Biochemist: The target is a PhnB-like domain-containing protein from Bacilli: MIMPYINFDGDCEEAFLWYAKIFNGKIEHMAKYGDIPENSNSPMTVEQKRKVMHAQLMLTETGGISGADAILPIEKGGVISIHAHLTSEALAQKVFSALSEGGTVLGALATNPPPDDSGVSGSVKDKHGITWIISALKST

The starting binder is: SEALEKVREEIRKYFADGYSEESLERLYRVAAKELGMSEEELRELVDEHLGHIIRRYRDRDDGRFAAAQMLARYILLLVLNR

Backbone model:
């Protein structure tokens, strides 16, 4: 299985919980710095404790994402999008609308041009900076 | 900083050689020097604080990458906070 690994700059947990709710997905693993036992010789700030060391989220039965919060600064890219092909048009509309909250719609979820007009697709950059392509076959 | 760059370089080598014991030893040696502690002290600190989490991932098929990432990021955090 190939899975995107996403670096966040502090919002990994918030994003993963949000995606889990949107996709009705399952966080398989999430390890945070705050899960480390207290040691008087190595205190962490509240901000450091909330950061994610590693997380994996299954978005559909066959695919998901991994990620963490980077300790050093990151550069946000724009070349890669995550393509989620969903099981129904109704689910695609629900997921697309939710991801669009606070984000930027790059292409409205709409019927594809012929000859692929049995499906819908759309693209959105969400409020956490992740670009999605959402698609499904149309209802008949 | 220079300390972060030295540790990042050893982390890069550790990932590049497939998480060998030899490269892990070099990583600990370099990081311990930058932190002003012995290698044994650093190993004990990492094991005490992170060992149970890392062991959960190391025995999984492709979990070695996740374990290595958590170890590397924790060491980087220690160097950042020194």
């Amino acid at each position: 299985m190939i899975m995107p690994y996403i670096n966040f700059d502090g919002d990994c947990e918030e994003a993963f919980l949000w995606y889990a709710k949107i996709f009705n997905g399952k966080i398989e693993h999430m390890a945070k710095y705050g899960d480390i036992p207290e040691n008087s010789n190595s205190p962490m700030t509240v901000e450091q404790k909330r950061k994610v060391m590693h997380a994996q989220l299954m978005l559909t039965e066959t695919g998901g994402i991994s990620g963490a919060d980077a300790i050093l600064p990151i550069e946000k890219g724009g070349v890669i999008s995550i393509h989620a092909h969903l099981t129904s048009e109704a689910l695609a509309q629900k997921v697309f609308s939710a991801l669009s909250e606070g984000g930027t719609v790059l292409g409205a979820l709409a019927t594809n041009p012929p000859p692929d007009d049995s499906g819908v697709s759309g693209s959105v950059k969400d409020k956490h900076g992740i670009t999605w392509i959402i698609s499904a076959l149309k209802s008949t | 900083s220079e300390a972060l760059e030295k540790v990042r370089e050893e982390i890069r080598k550790y990932f590049a050689d497939g998480y060998s014991e030899e490269s892990l030893e070099r990583l600990y040696r370099v990081a311990a020097k930058e932190l002003g502690m012995s290698e044994e002290e650093l190993r004990e600190l990492v094991d005490e604080h992170l060992g149970h989490i890392i062991r959960r991932y190391r025995d999984r098929d492709d979990g070695r990458f996740a374990a290595a990432q958590m170890l590397a990021r924790y060491i980087l955090l220690l160097v950042l906070n020194r």

Structural biologist: Every structure and outcome here is computed rather than measured.

Biochemist: In the model, do the binder mutations E48P, L80I and N81L tighten or loosen the complex?

Structural biologist: They loosen it, leaving no reliable pose. E48 has no steady contact and L80 only grazes target I71, but N81 hydrogen-bonds to target Q48, which leucine's side chain cannot do. Proline may also disturb helix 3, so the cause is unresolved.

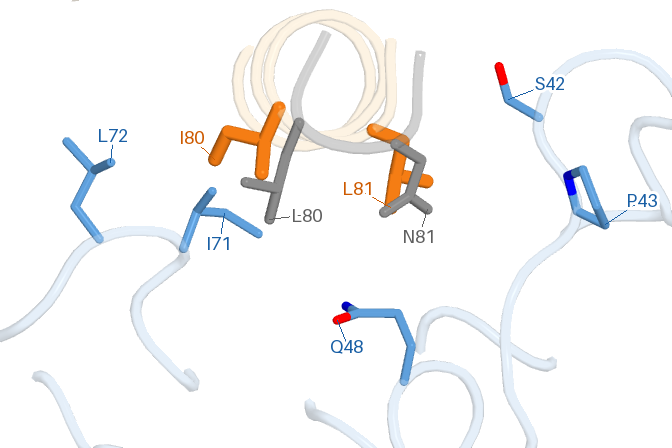
N81L and L80I near target Q48 and I71, with old side chains gray, new ones orange and target residues blue. The close-ups each come from a single predicted structure, whose polar contacts are dashed; only those that persist from model to model count as bonds in the text.

Biochemist: Good or bad for predicted binding: L45K with R55E?

Structural biologist: Bad, and the binder's placement becomes uncertain. In helix 3, L45 just brushes target N39 and R55 has no stable contact, so the contacts explain little.

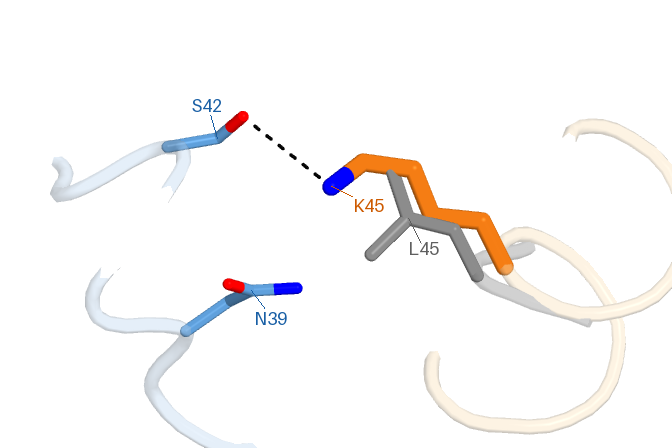
L45K near target N39 and S42.

Biochemist: With L76F, would modelled binding get stronger?

Structural biologist: Yes, and this becomes the parent sequence. In helix 4, leucine hardly reaches target I71, while the larger ring rests against it, plausibly burying more nonpolar surface. Binder R8 gains a hydrogen bond to I71's backbone, and binder I11 and F15 meet target I71 and L72, respectively. Binder R73 loses its hydrogen bonds to target Y5 and N7.

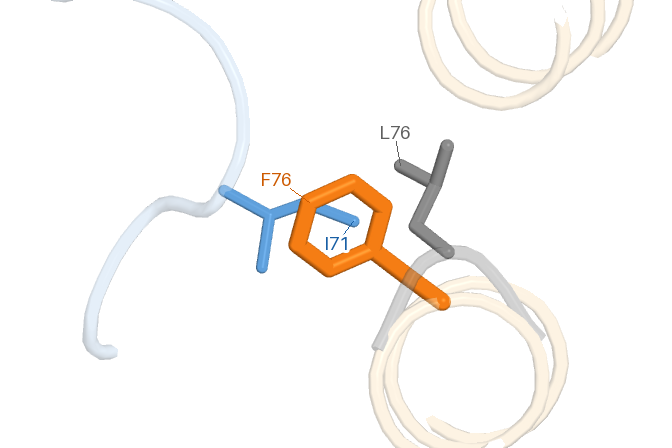
L76F beside target I71.

Biochemist: Is L45P a predicted upgrade over the parent sequence?

Structural biologist: No, a downgrade, with no dependable pose. Leucine's contact with target N39 is marginal, so I suspect that proline, lacking a backbone NH, disrupts helix 3.

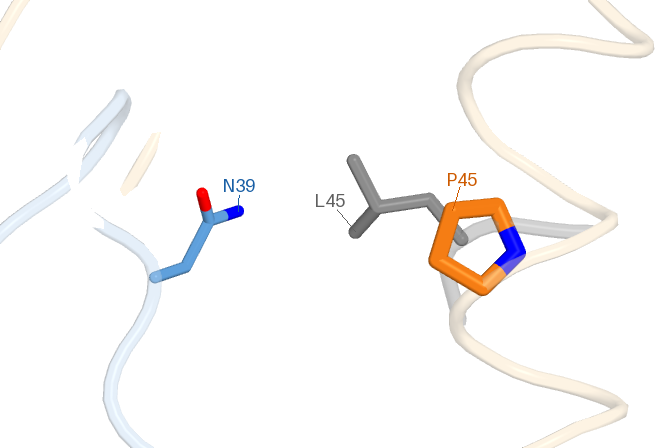
L45P, laid onto the parent's pose, near target N39.

Biochemist: Does H49Y make the binder bind better in the model?

Structural biologist: Yes, binding goes up, and we carry it forward. Histidine in helix 3 lies against target I36 and N39, whereas tyrosine covers P37, E38 and N39. Its longer aromatic side chain probably fits along that loop better.

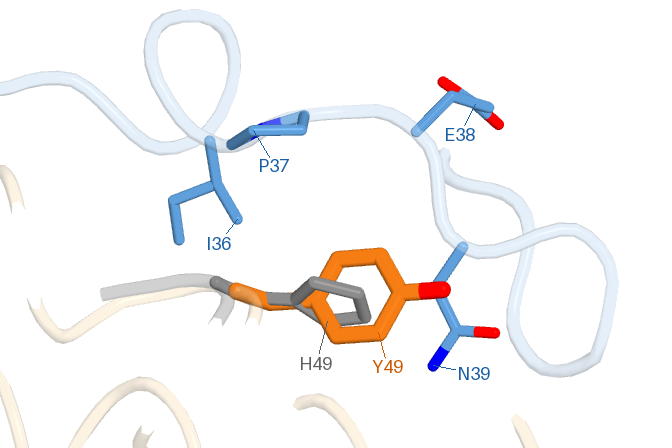
H49Y beside target I36, P37, E38 and N39.

Biochemist: How do R73I and L77A change predicted binding?

Structural biologist: They erode it severely, and no credible pose remains. From helix 4, R73 lies against target Y33, M53 and I71 and hydrogen-bonds to D69's backbone, while L77 meets target Y33, M44 and Q48. Both replacements are shorter, and isoleucine cannot make that bond, so either could be responsible.

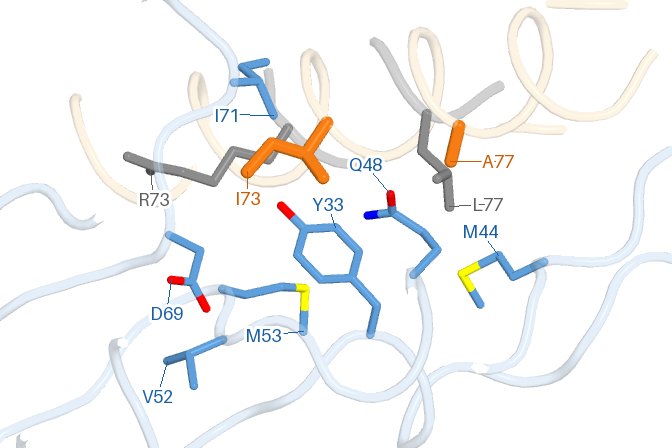
R73I and L77A among target Y33, M44, Q48, M53, D69 and I71.

Biochemist: Does Y74F tighten or loosen the modelled complex?

Structural biologist: It loosens it greatly, and the pose becomes unreliable. Y74, in helix 4, sits against target I36. Only its hydroxyl is removed, which suggests that group matters, though the contacts don't show why.

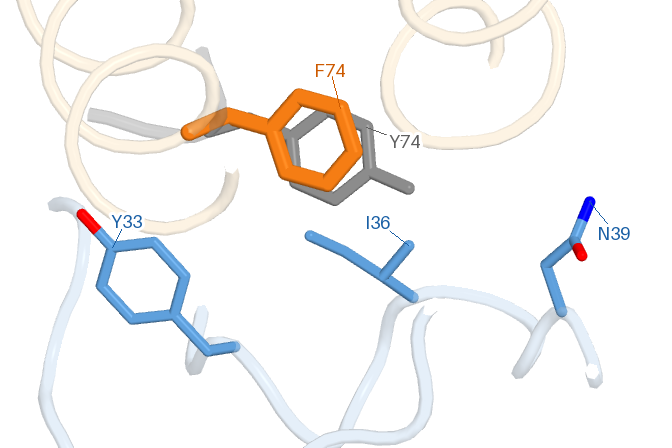
Y74F near target Y33, I36 and N39.

Biochemist: Are R8H and L50I together good or bad in the prediction?

Structural biologist: Very bad, with no trustworthy placement. R8, in helix 1, hydrogen-bonds to the backbone of target I71 and leans on L72. L50, in helix 3, nestles against target I36 and M53. Histidine may lack the reach, or branched isoleucine may fit poorly.

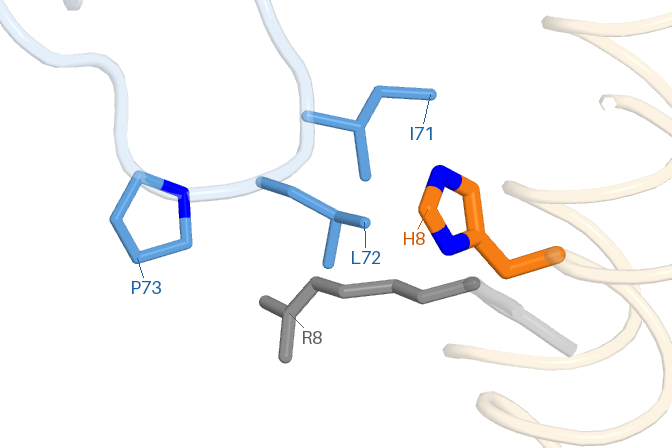
R8H beside target I71, L72 and P73.

Biochemist: Would Q69M strengthen computed binding?

Structural biologist: No, it would weaken it sharply, leaving the pose unsettled. Q69, in helix 4, only skims target Y5 and M53. Its polar amide may matter, but those faint contacts don't explain the loss.

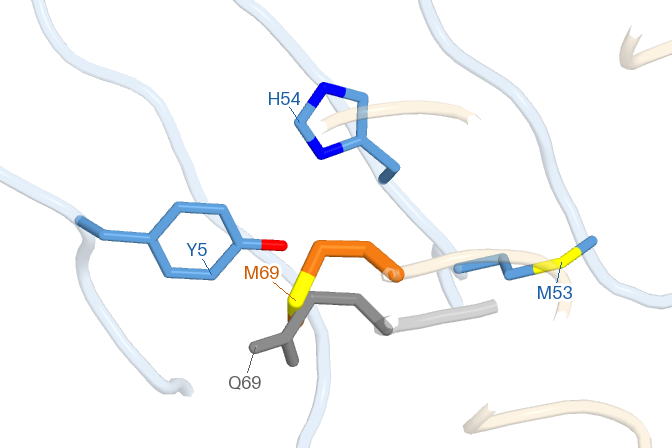
Q69M near target Y5, M53 and H54.

Biochemist: Is Y49E an upgrade in the model?

Structural biologist: No, a downgrade. Tyrosine's contact along target P37, E38 and N39 gives way to a light touch on I36 and P37. Glutamate lacks the ring's broad surface, and target E38 may repel it.

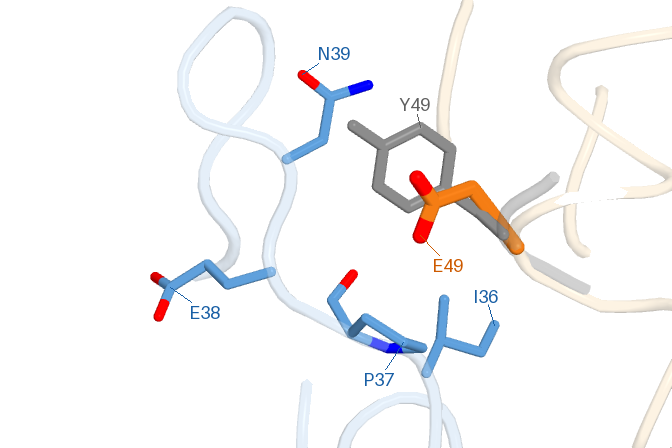
Y49E beside target I36, P37, E38 and N39.

Biochemist: Does F65W improve predicted binding?

Structural biologist: No, it stays about the same, so we keep F65. Either ring, in helix 4, rests on target Y5 and H54, and the extra bulk apparently adds nothing.

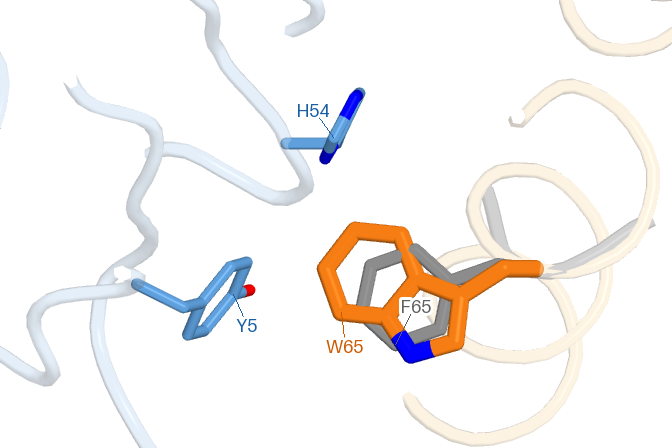
F65W against target Y5 and H54.

Biochemist: How do Q69L, A72L and R73Y change modelled binding?

Structural biologist: They erode it badly, with no convincing pose. Q69 grazes target Y5 and M53, and A72 grazes target I71. Losing R73's hydrogen bond to the backbone of target D69 is one suspect, but so are crowding at 72 and losing glutamine at 69 again.

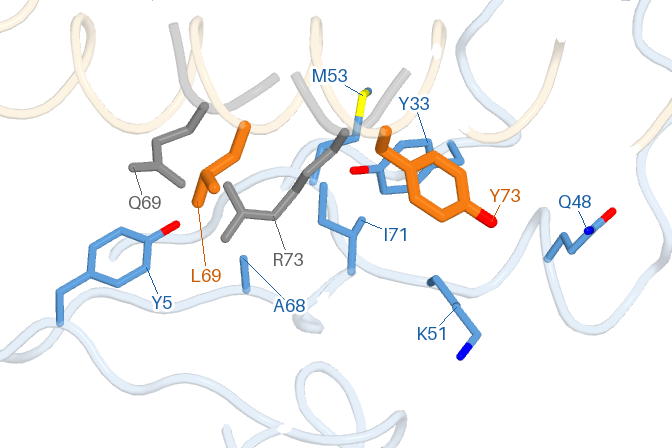
R73Y and Q69L near target Y5, Y33, M53 and I71.

Biochemist: Is the computed complex tighter or looser with Y74R?

Structural biologist: Far looser, with no reliable placement. Charged arginine seems a poor substitute for a ring against target I36. Since phenylalanine also loses, the site may need both ring and hydroxyl.

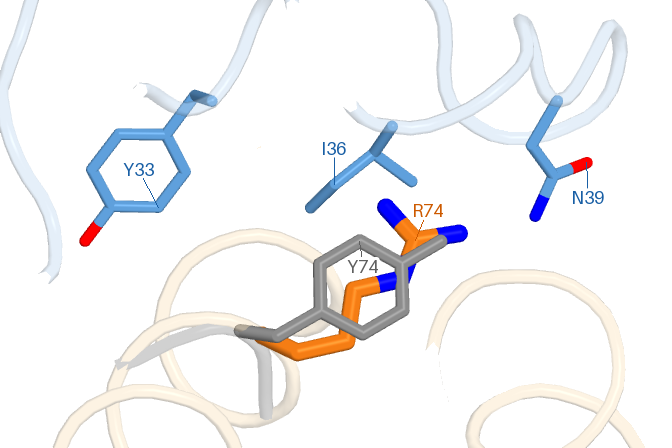
Y74R, laid onto the parent's pose, near target Y33, I36 and N39.

Biochemist: Good or bad for predicted binding: I53L with L77M?

Structural biologist: Good, and both join the parent sequence. In helix 3, isoleucine's contact with target D35 and I36 becomes a lighter one that also reaches A31 and M53. Methionine at 77 keeps target Y33 and M44 but gives up Q48. Binder Y57 gains a hydrogen bond to target H29, while binder Y57 and M70 lose contact with target H54. The interface may settle better, but neither mutation can take the credit alone.

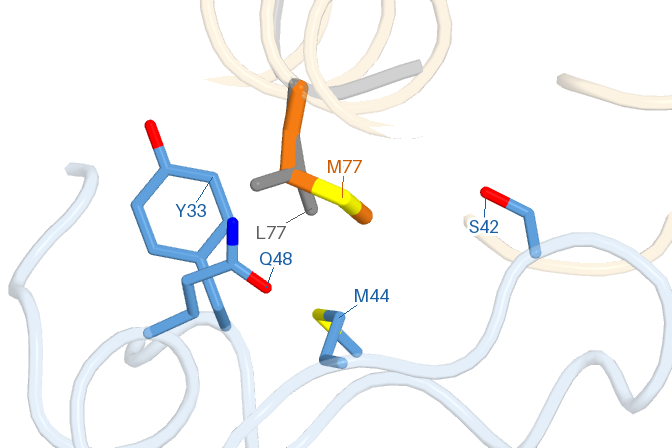
L77M near target Y33, M44 and Q48.

Biochemist: With L45N and F76W, would modelled binding get stronger?

Structural biologist: No, it would weaken. Position 45 still brushes target N39, and 76 still rests on target I71, so the contacts don't explain it. Asparagine may favor the helix less, or tryptophan may be too bulky.

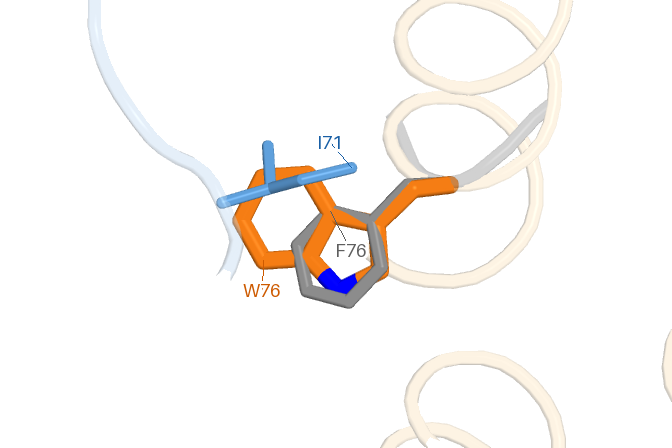
F76W beside target I71.

Biochemist: Are R64E, F76L and L80E a predicted upgrade?

Structural biologist: Yes, and all are kept. In helix 4, position 64 has no lasting contact either way, and 80 still just reaches target Q48. The restored leucine at 76 now sits against target I71, so the ring is dispensable in this combination. The added negative charge might help, but the contacts give no clear reason.

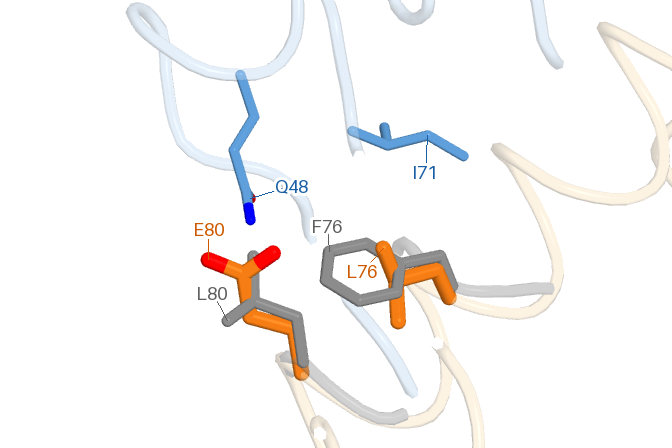
F76L and L80E near target I71 and Q48.

Biochemist: Do D62N, M70Q and A72K improve binding in the model?

Structural biologist: No, it binds far worse, and the pose is uncertain. D62, in a loop, hydrogen-bonds to target H54, M70 lies against target M53, and A72 skims target I71. Neutralizing the aspartate could weaken its bond, while glutamine and lysine put polar groups beside nonpolar ones. Any of them could contribute.

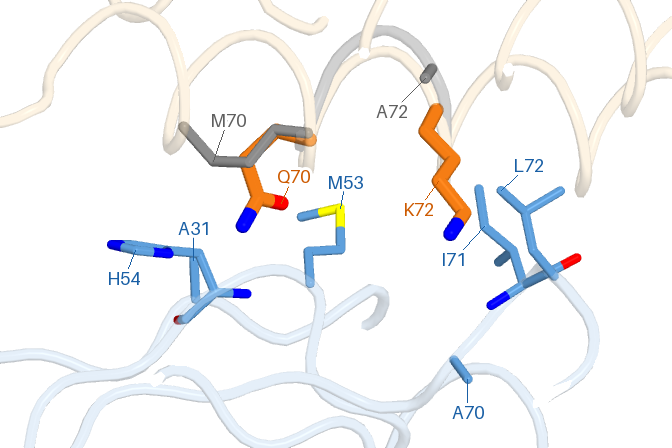
M70Q and A72K, laid onto the parent's pose, near target M53, H54 and I71.

Biochemist: Which design is best overall?

Structural biologist: The one carrying H49Y, I53L, R64E, L77M and L80E. It is predicted to bind far better than the start, with a confidently modelled interface: SEALEKVREEIRKYFADGYSEESLERLYRVAAKELGMSEEELRELVDEYLGHLIRRYRDRDDGEFAAAQMLARYILMLVENR

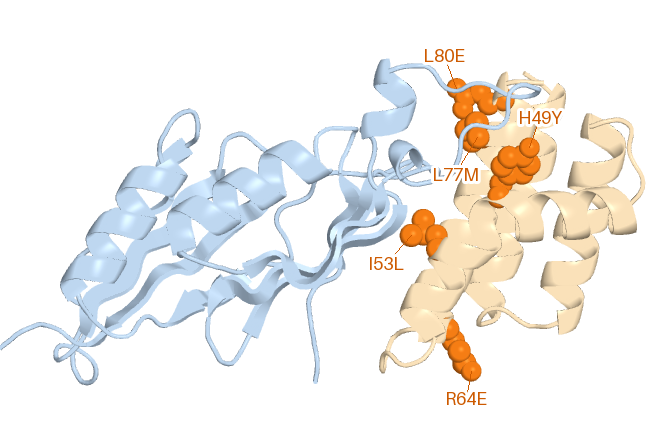
The final complex, with the target pale blue, the binder pale orange and side chains that differ from the start as orange spheres.

Biochemist: So what does this target want from a binder?

Structural biologist: The predictions favor nonpolar contact framed by hydrogen bonds. Binder I11, F15 and leucine or phenylalanine at 76 cover target I71 and L72. Binder L50 and Y74 meet target I36, M70 meets target M53, and M77 meets target Y33 and M44. Aromatic rings suit binder 49, along target P37 to N39, and binder 57 and 65, around target H54.

The favored design keeps long arginines at 8 and 73, reaching the backbones of target I71 and D69. Binder R60, D62 and N81 hydrogen-bond to target H29, H54 and Q48, respectively, though these polar positions are never changed alone.

The clearest things to avoid are replacing Y74, methionine at 69, glutamate at 49 and proline at 45. Even a residue with little target contact can matter to predicted binding.